The target was subunit F of an A-type ATP synthase from the TACK group.

Target sequence: MLEVEELKIVAIGDEDAVAGFKLAGVSEGKVAKTPEEVEAALKEAARDEEVAVVIITEDVASKAPSLLQELYLRPRPAIVEVPSKSGAVEEREDPIRELLRRAIGVEVSVG

Starting antibody Fv, with heavy and light chains each numbered sequentially: VH: EVQLQQSGPELVKPGASVKVSCKASGYTFTDHPMYWVKQNHGESLEWIAYIRIDVSLVFYNQKFQGKATVTLDKSSSTAFMHLNSLTSEDSAVYYCARLGEGLDFWGQGTLVTVSA VL: QAVVTQESALTTSPGETVTLTCRSSTGAIGEGNFANWVQEKPDHLFSGLIGVNTLRFPGVPARFSGSLTGDKAVLTITGAQTEDEAIYFCALLGVQTLVFGGGTKLTVL

Predicted starting complex, target first:
């Protein structure tokens, strides 16, 4: 199994979500709860050319829908919305890690 | 001019696998994400996979998890979609489509027919 | 998941203005998603017409326009031509989602 070691992943969410993602191996977290905070976090992550993936919880994502849609059209970063509340994570052994493995790109051999 | 050229039609038996290719030209391959789309018999369309080519990440519609696998060859500006364990329900036309300010350019489609 | 609804068929004549509509089961189009319009001509020939609700792609004839009206997306063909006979799909593009309508078969007599 080839792992991609150089993908920088930024998580955006409330304090609990960010802490959970960092425990799962996410590189960096940005705590954001208000619309203004969410937009600032997204813009900061999008300006950073090293950031390949932004993981954002659905409740936080709902506060910046237009900016997220705009970022979705860009070649990077990849935007991944995940369920709000750690309950979904707690119910499955590694639901967030499964999503992260997919987002990190098990894109291994090309041609 | 932007062009997405797909591989030719496939006629296969149930349980087999197929590999559909999509070669991009006329633009920088890594500048635009790509979708794979299935056109069902009733002409309905479903997305299969979304590829952010610059970062080599593939996202799958949950319905196609385990059915479809997408890989990339950036040096040849080509994306590949592999469909496994084929059944008659997989018989369809499959498209690649570029994501610009929307789904602006489409491949010509690849007919996959699964027949006993 | 959203259900995207379009007229199943419309008939028009050359020179007429025709409007095709697109509705989402989840509410007004334009917040959290973009409407896209795609044309399918015979033998599975797909081409994009409109993206981001209103943006006509380069090379698309000026008679095609997209708009948001009320809670729906609208494709307007001003002065329809016989070559516009095709199937028109509305697609709603969200973050990691893409939902197609059933398509509208446009006949130009």
């Amino acid at each position: 199994m080839l792992e991609v070691e150089e993908l920088k992943i930024v998580a955006i969410g409330d304090e609990d979500a960010v802490a959970g993602f960092k425990l799962a191996g996410v590189s960096e977290g940005k705590v954001a709860k208000t619309p203004e905070e969410v937009e600032a976090a997204l813009k900061e992550a999008a300006r950073d050319e090293e950031v390949a993936v932004v993981i954002i919880t659905e409740d936080v994502a709902s506060k910046a829908p237009s900016l997220l849609q705009e970022l979705y059209l860009r070649p990077r970063p990849a935007i991944v919305e995940v369920p709000s509340k750690s309950g979904a994570v707690e119910e499955r052994e590694d639901p967030i890690r499964e999503l992260l493995r997919r987002a990190i790109g098990v894109e291994v051999s090309v041609g | 001019e932007v062009q997405l050229q797909q591989s030719g039609p496939e006629l296969v038996k149930p349980g087999a696998s197929v590999k559909v290719s999509c070669k991009a030209s006329g633009y920088t391959f890594t500048d635009h994400p790509m979708y794979w789309v299935k056109q069902n018999h009733g002409e309905s369309l479903e997305w299969i996979a979304y590829i952010r080519i610059d970062v080599s990440l593939v996202f799958y519609n949950q319905k196609f998890q385990g059915k479809a696998t997408v890989t990339l060859d950036k040096s040849s500006s080509t994306a590949f979609m592999h469909l496994n364990s084929l059944t008659s329900e997989d018989s369809a036309v499959y498209y690649c489509a570029r994501l610009g300010e929307g789904l602006d350019f489409w491949g010509q489609g690849t007919l996959v027919t699964v027949s006993a | 998941q959203a259900v995207v609804t379009q007229e199943s068929a419309l008939t028009t004549s050359p020179g007429e203005t025709v409007t095709l509509t697109c509705r989402s089961s989840t509410g007004a189009i334009g917040e959290g998603n973009f409407a896209n319009w795609v044309q399918e001509k015979p033998d599975h020939l797909f081409s994009g017409l409109i993206g981001v609700n209103t943006l006509r792609f380069p090379g698309v004839p000026a008679r095609f326009s997209g708009s948001l009206t009320g809670d729906k997306a609208v494709l307007t063909i001003t002065g329809a031509q016989t070559e516009d006979e095709a199937i028109y799909f509305c697609a709603l593009l969200g973050v990691q989602t893409l939902v197609f309508g059933g398509g509208t078969k446009l006949t130009v007599l």

All structures here are models, and every statement about binding comes from computation rather than experiment.

## Design 1

Let's begin with heavy R52I and L99V, which were predicted to bind far more weakly than the starting antibody. In CDR-H2, R52 had hydrogen-bonded to the backbone of target Y72, R74 and P77, which an isoleucine side chain cannot do. In CDR-H3, L99 had rested against target Y72 and L73. The variant could not be placed reliably, and the start remained the current lead.

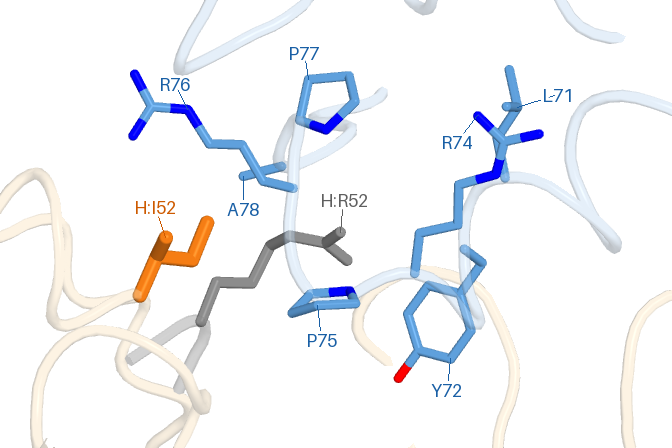
Heavy R52I near target Y72, R74 and P77, with the old side chain gray, the new one orange and target residues blue. Here and below, any dashes link polar atoms that lie close in one sampled model; the text goes by what most predictions agree on, which may be fewer bonds.

## Design 2

With heavy F59L, G100I and E101G, predicted binding was greatly reduced. F59 had covered target A78 and V80, while the other two only brushed target L73. Losing the ring or reshaping CDR-H3 might have mattered, but the model was too uncertain to say.

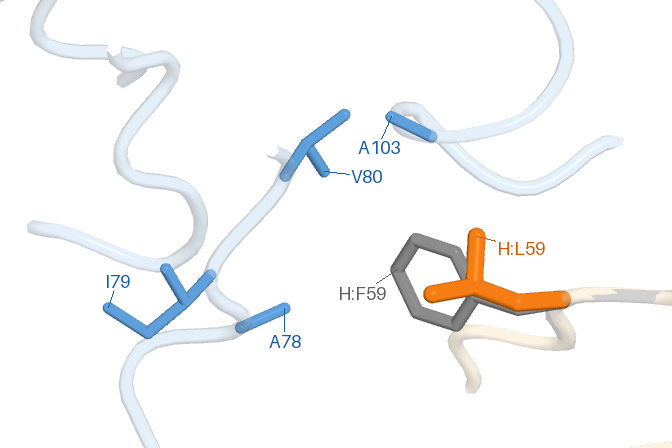
Heavy F59L, laid onto the earlier pose, beside target A78 and V80.

## Design 3

Next came heavy D54Y and E101K, and this design was predicted to bind better. D54 had touched target P75 and formed a salt bridge with R76. Tyrosine gave up that bridge and lay against both residues, so a broad ring may suit this loop better than a charge. K101 stayed peripheral, although its share cannot be separated. Both edits entered the current lead.

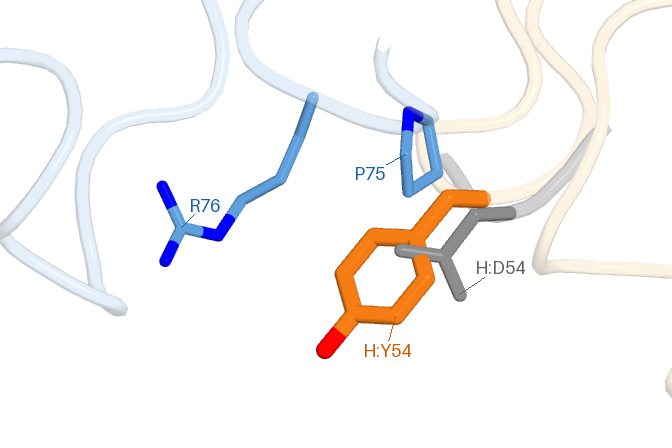
Heavy D54Y beside target P75 and R76.

## Design 4

Light G32D and N33Q, in CDR-L1, reduced predicted binding. The backbone of N33 had hydrogen-bonded to target Q69; glutamine kept no lasting contact, and aspartate only skimmed target P65 and Q69. Light F34 also lost target L73, hinting that the loop sat less snugly against the helix.

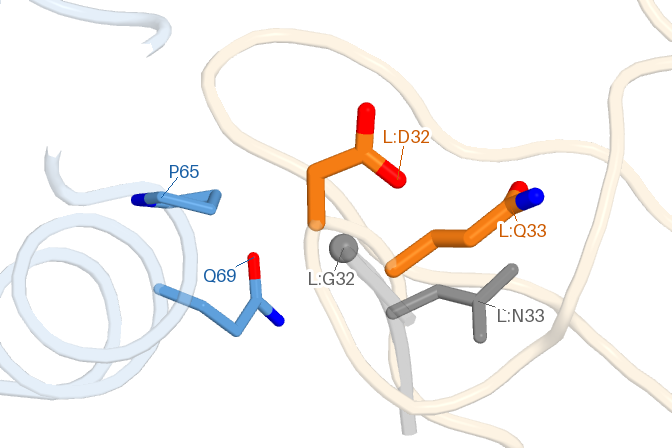
Light G32D and N33Q near target P65 and Q69.

## Design 5

Heavy Y50Q, L57R and V58G were together predicted to bind much worse. Y50 had leaned against target Y72, L57 had grazed a nonpolar patch including target V53 and A78, and V58 had been marginal. No dependable complex emerged, so lost hydrophobic surface is only a possible reason.

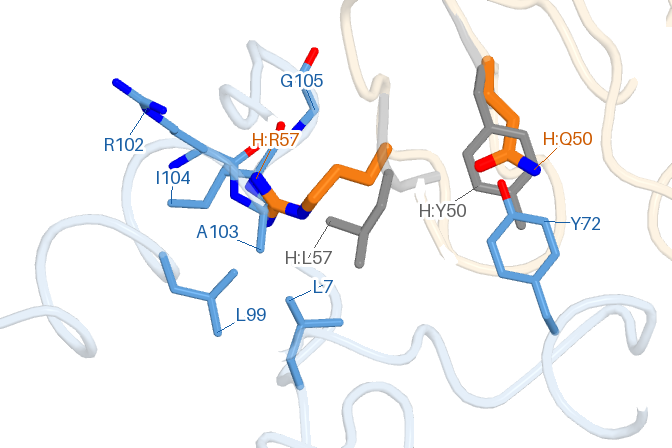
Heavy L57R and Y50Q, laid onto the earlier pose, with target L7, Y72 and A103.

## Design 6

A design carrying heavy F59W and light F34Q was predicted to bind more weakly. Tryptophan kept target A78 and V80 and reached I104 and V106 as well. Glutamine, however, held only target Q69, where phenylalanine had also covered L73. Perhaps uncovering that leucine outweighed the larger ring's reach.

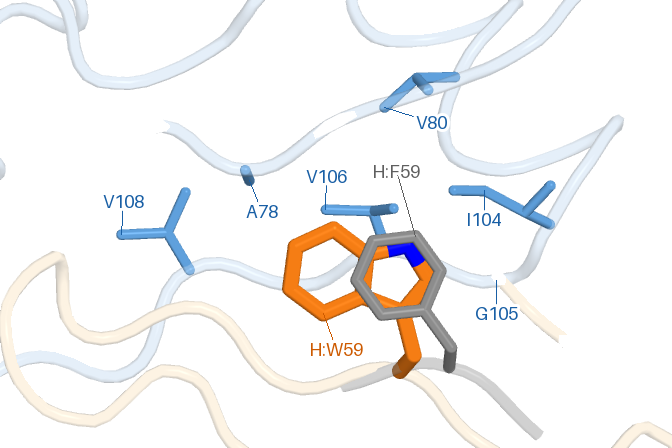
Heavy F59W among target A78, V80, I104 and V106.

## Design 7

Predicted binding fell sharply with heavy F59P and L99R. Proline removed the ring over target A78 and V80, and arginine put a charge where leucine had met target Y72 and L73. Either could be costly, but there was no trustworthy structure to inspect.

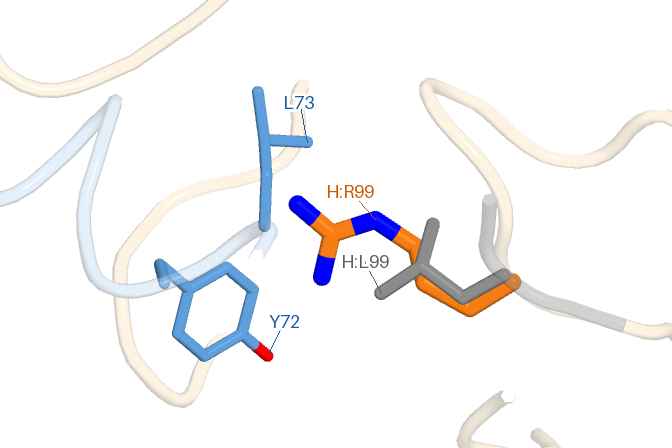
Heavy L99R near target Y72 and L73.

## Design 8

Heavy Y54T with L99I was predicted to bind worse. Notice that each edit lost a partner: threonine kept target P75 but not R76, and isoleucine kept target L73 but not Y72. New contacts elsewhere did not compensate, suggesting that reach and shape mattered at one or both sites.

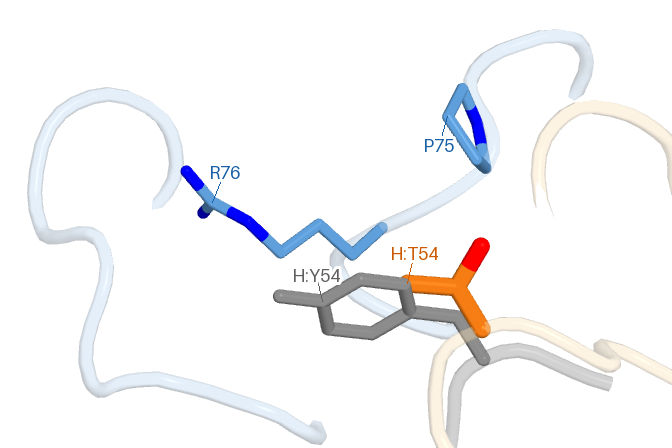
Heavy Y54T beside target P75 and R76.

## Design 9

Heavy D31E and R52Y left predicted binding essentially unchanged. Position 31 still just grazed target P75. Tyrosine replaced the arginine's backbone hydrogen bonds with one to target I79, and nestled against target Y72, A78 and I79 as the antibody shifted. One set of contacts had apparently been traded for a comparable set, and the current lead stayed.

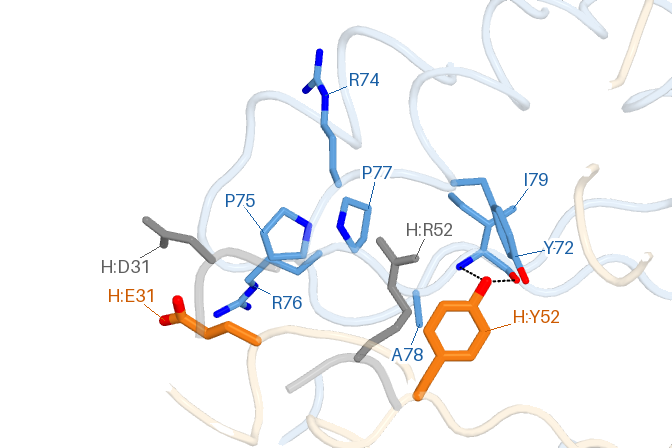
Heavy R52Y and D31E with target Y72, P75, A78 and I79.

## Design 10

With heavy P33I and light F34Y, the antibody was predicted to bind more tightly. In CDR-H1, isoleucine added a faint touch of target Y72 to the proline's glancing contacts with L73 and R74. Tyrosine preserved the ring against target Q69 and L73, and heavy R52 settled against target Y72. A closer fit around that residue may have helped, though neither edit was isolated. Both were carried forward.

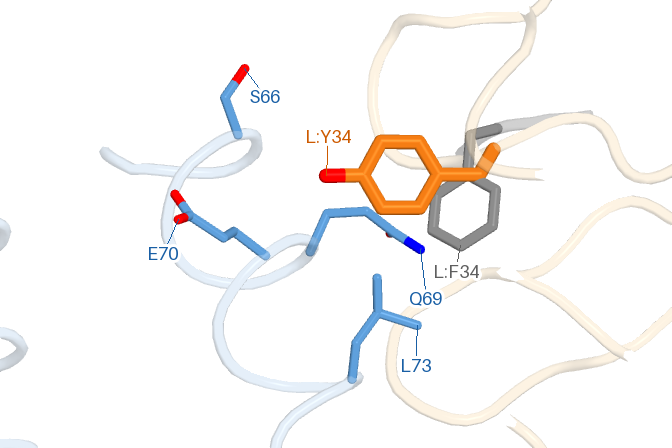
Light F34Y beside target Q69 and L73.

## Design 11

Predicted binding was about the same after heavy V55Y and S56N. Valine had touched target A52; tyrosine added L7, R76 and a hydrogen bond to the backbone of E49, while position 56 remained marginal. But heavy R52, heavy Y54 and light V95 each lost a contact, possibly cancelling the gain. Neither edit was kept.

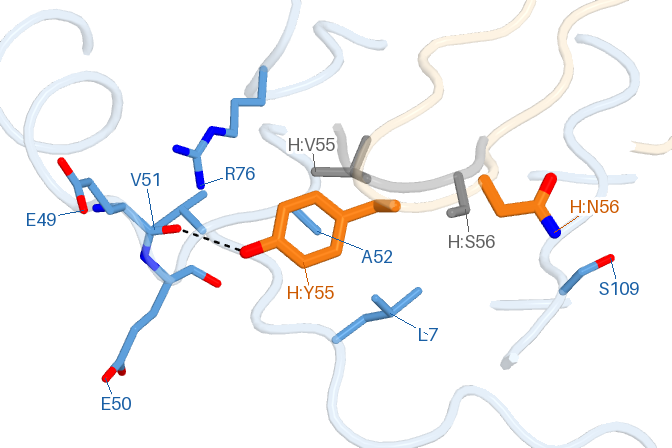
Heavy V55Y and S56N with target L7, E49, A52 and R76.

## Design 12

Heavy Y35R, joined by light L93A and V95F in CDR-L3, was predicted to bind far worse. Arginine retained a hydrogen bond to target Y72. Alanine lost the leucine's contact with that ring but made a backbone hydrogen bond to target Q69. Phenylalanine added target Y72 and E81 to the valine's L68 and I79. These contacts do not readily explain so large a drop.

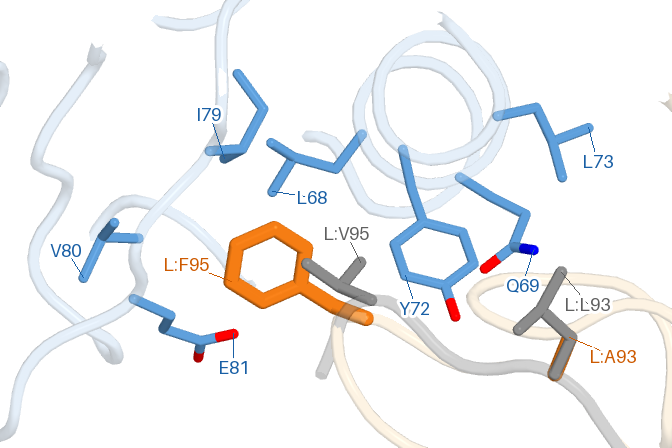
Light V95F and L93A with target L68, Q69, Y72 and I79.

## Design 13

For heavy Y35V and L57M, predicted binding was reduced. Valine could not supply the hydrogen bond to target Y72, and methionine met target V53 and A78 where leucine had met V108. The antibody shifted and heavy Y50 also came off target Y72, so a looser hold on that tyrosine is a plausible cause.

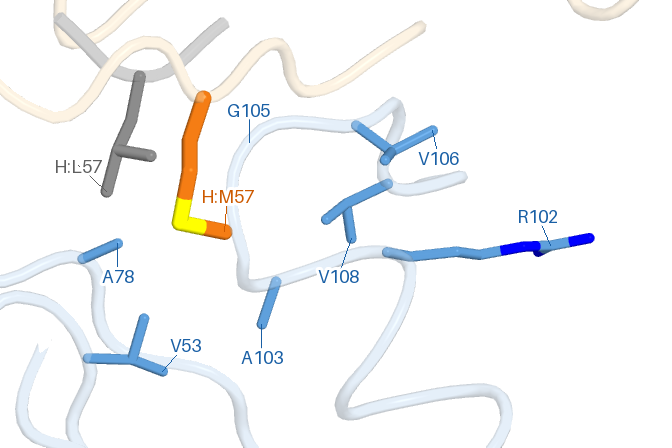
Heavy L57M among target V53, A78 and V108.

## Design 14

Heavy Y50K, S56M and F59K gave a design predicted to bind much more weakly. K50 hardly reached target Y72, and position 56 stayed peripheral. K59 exchanged the ring's contacts with target A78 and V106 for hydrogen bonds to the backbone of A103 and I104. In the shifted complex, heavy Y35 lost its bond to target Y72. The new polar contacts seemingly could not replace the aromatic ones.

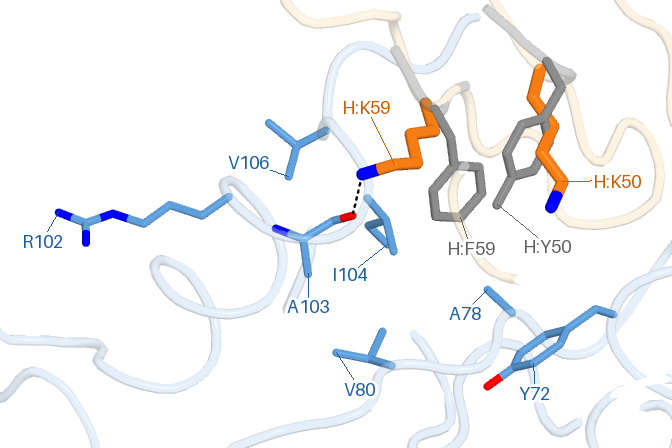
Heavy F59K and Y50K with target Y72, A78, A103 and I104.

## Design 15

Heavy T30D and I53P, together with light G32R, improved predicted binding. Light R32 reached target S62, where glycine had only brushed Q69. Heavy D30 stayed at the fringe of target P75, and heavy P53 made no lasting contact, though proline may have stiffened its loop. Heavy I33, L57 and F59 gained contacts with target Y72, I104 and A103, respectively. Credit cannot be divided, and all three edits joined the current lead.

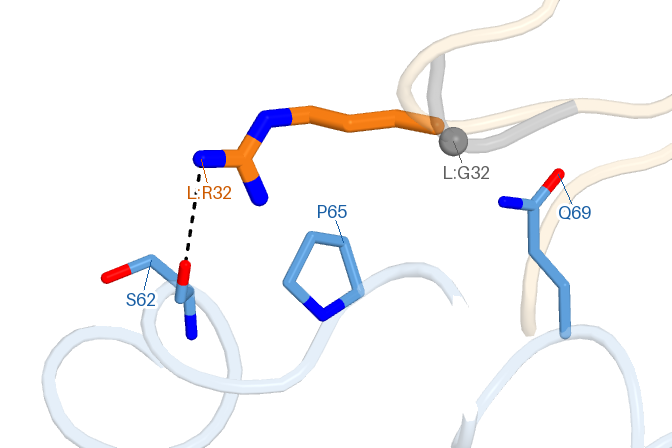
Light G32R near target S62, P65 and Q69.

## Design 16

Heavy Y50R with light G94V was predicted to bind much worse. Arginine hydrogen-bonded to the backbone of target Y72 instead of lying against the residue, and valine grazed target Q69 where glycine had grazed Y72. The antibody moved, and heavy I33 and Y35 both lost target Y72. Again, the enclosure around that tyrosine appeared to have opened.

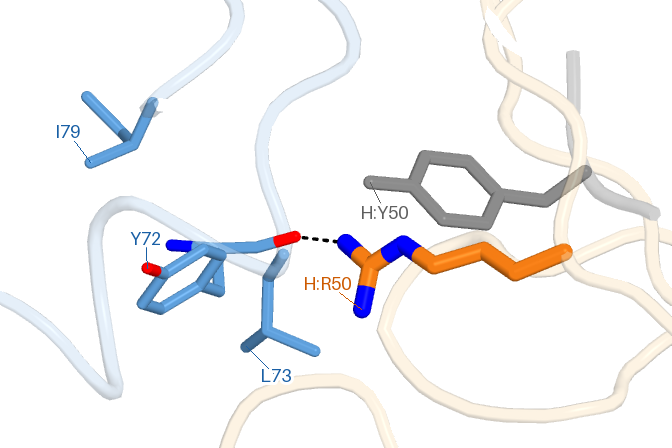
Heavy Y50R beside target Y72, L73 and I79.

## Design 17

Predicted binding dropped steeply with heavy R52D, V55L and V58Y. V55 had touched target A52, and V58 had skimmed target G105 and V106. R52 had bonded to the backbone of target Y72 and R74, and a short, negative aspartate is a poor partner for backbone carbonyls. With no reliable complex, that explanation remains tentative.

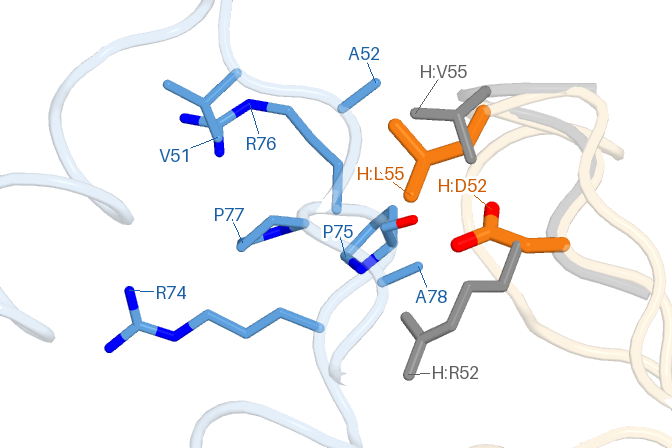
Heavy R52D and V55L, laid onto the earlier pose, near target A52, R74 and P77.

## Design 18

Heavy Y35I and light G30L were predicted to bind far more weakly. Neither new residue held on to the target: isoleucine lost the hydrogen bond to target Y72, and leucine lost the glycine's faint touch of target Q69. Heavy I33 and L99 also let go of target Y72, which probably contributed.

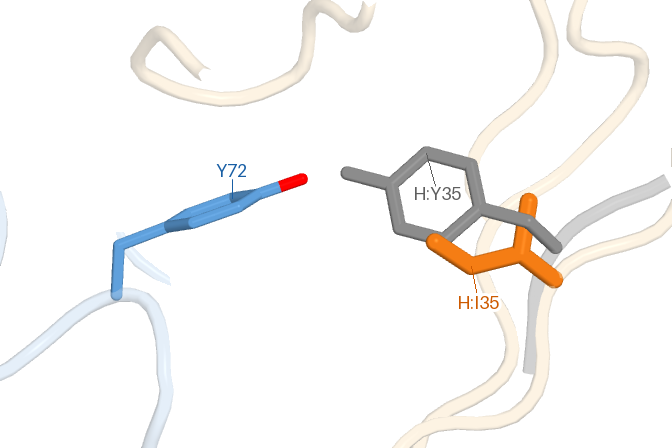
Heavy Y35I beside target Y72.

## Taking stock

Design 15 was the best overall, and was predicted to bind far better than the start. It carried heavy T30D, P33I, I53P, D54Y and E101K, with light G32R and F34Y.

Final sequence: VH: EVQLQQSGPELVKPGASVKVSCKASGYTFDDHIMYWVKQNHGESLEWIAYIRPYVSLVFYNQKFQGKATVTLDKSSSTAFMHLNSLTSEDSAVYYCARLGKGLDFWGQGTLVTVSA VL: QAVVTQESALTTSPGETVTLTCRSSTGAIGERNYANWVQEKPDHLFSGLIGVNTLRFPGVPARFSGSLTGDKAVLTITGAQTEDEAIYFCALLGVQTLVFGGGTKLTVL

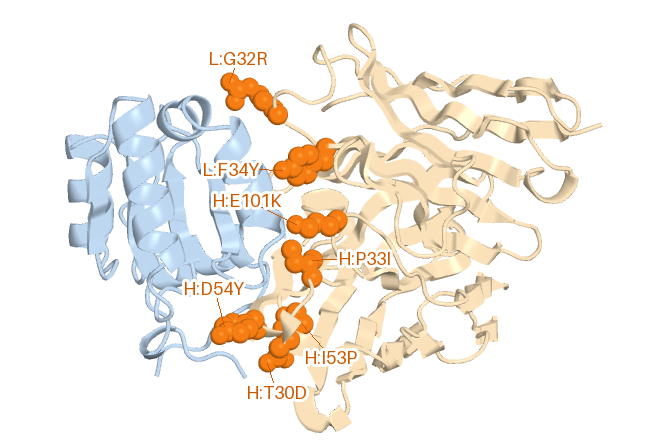
The whole final complex, with the target pale blue, the binder pale orange and side chains that differ from the start as orange spheres.

So what did this target want? Above all, the predictions favored enclosing target Y72, with a hydrogen bond from heavy Y35, the ring of heavy Y50, and aliphatic side chains at heavy I33, heavy L99 and light L93. Heavy 52 seemed to need a long side chain able to bond to the target's backbone, either arginine or tyrosine.

Around that core, they favored aromatic rings: heavy Y54 against target P75 and R76, heavy F59 over target A78, and light Y34 against target Q69 and L73. CDR-L1 added backbone hydrogen bonds to target Q69 and an arginine reaching target S62, while light V95 covered target L68 and I79 and light Q96 bonded to the backbone of target E81.

The edits to avoid, on these predictions, were replacements of heavy Y35, Y50, F59 or L99, especially charged ones. Every design that changed one of them was predicted to bind worse, although always with other edits alongside. Extra contacts at the rim did not make up for loosening the hold on target Y72.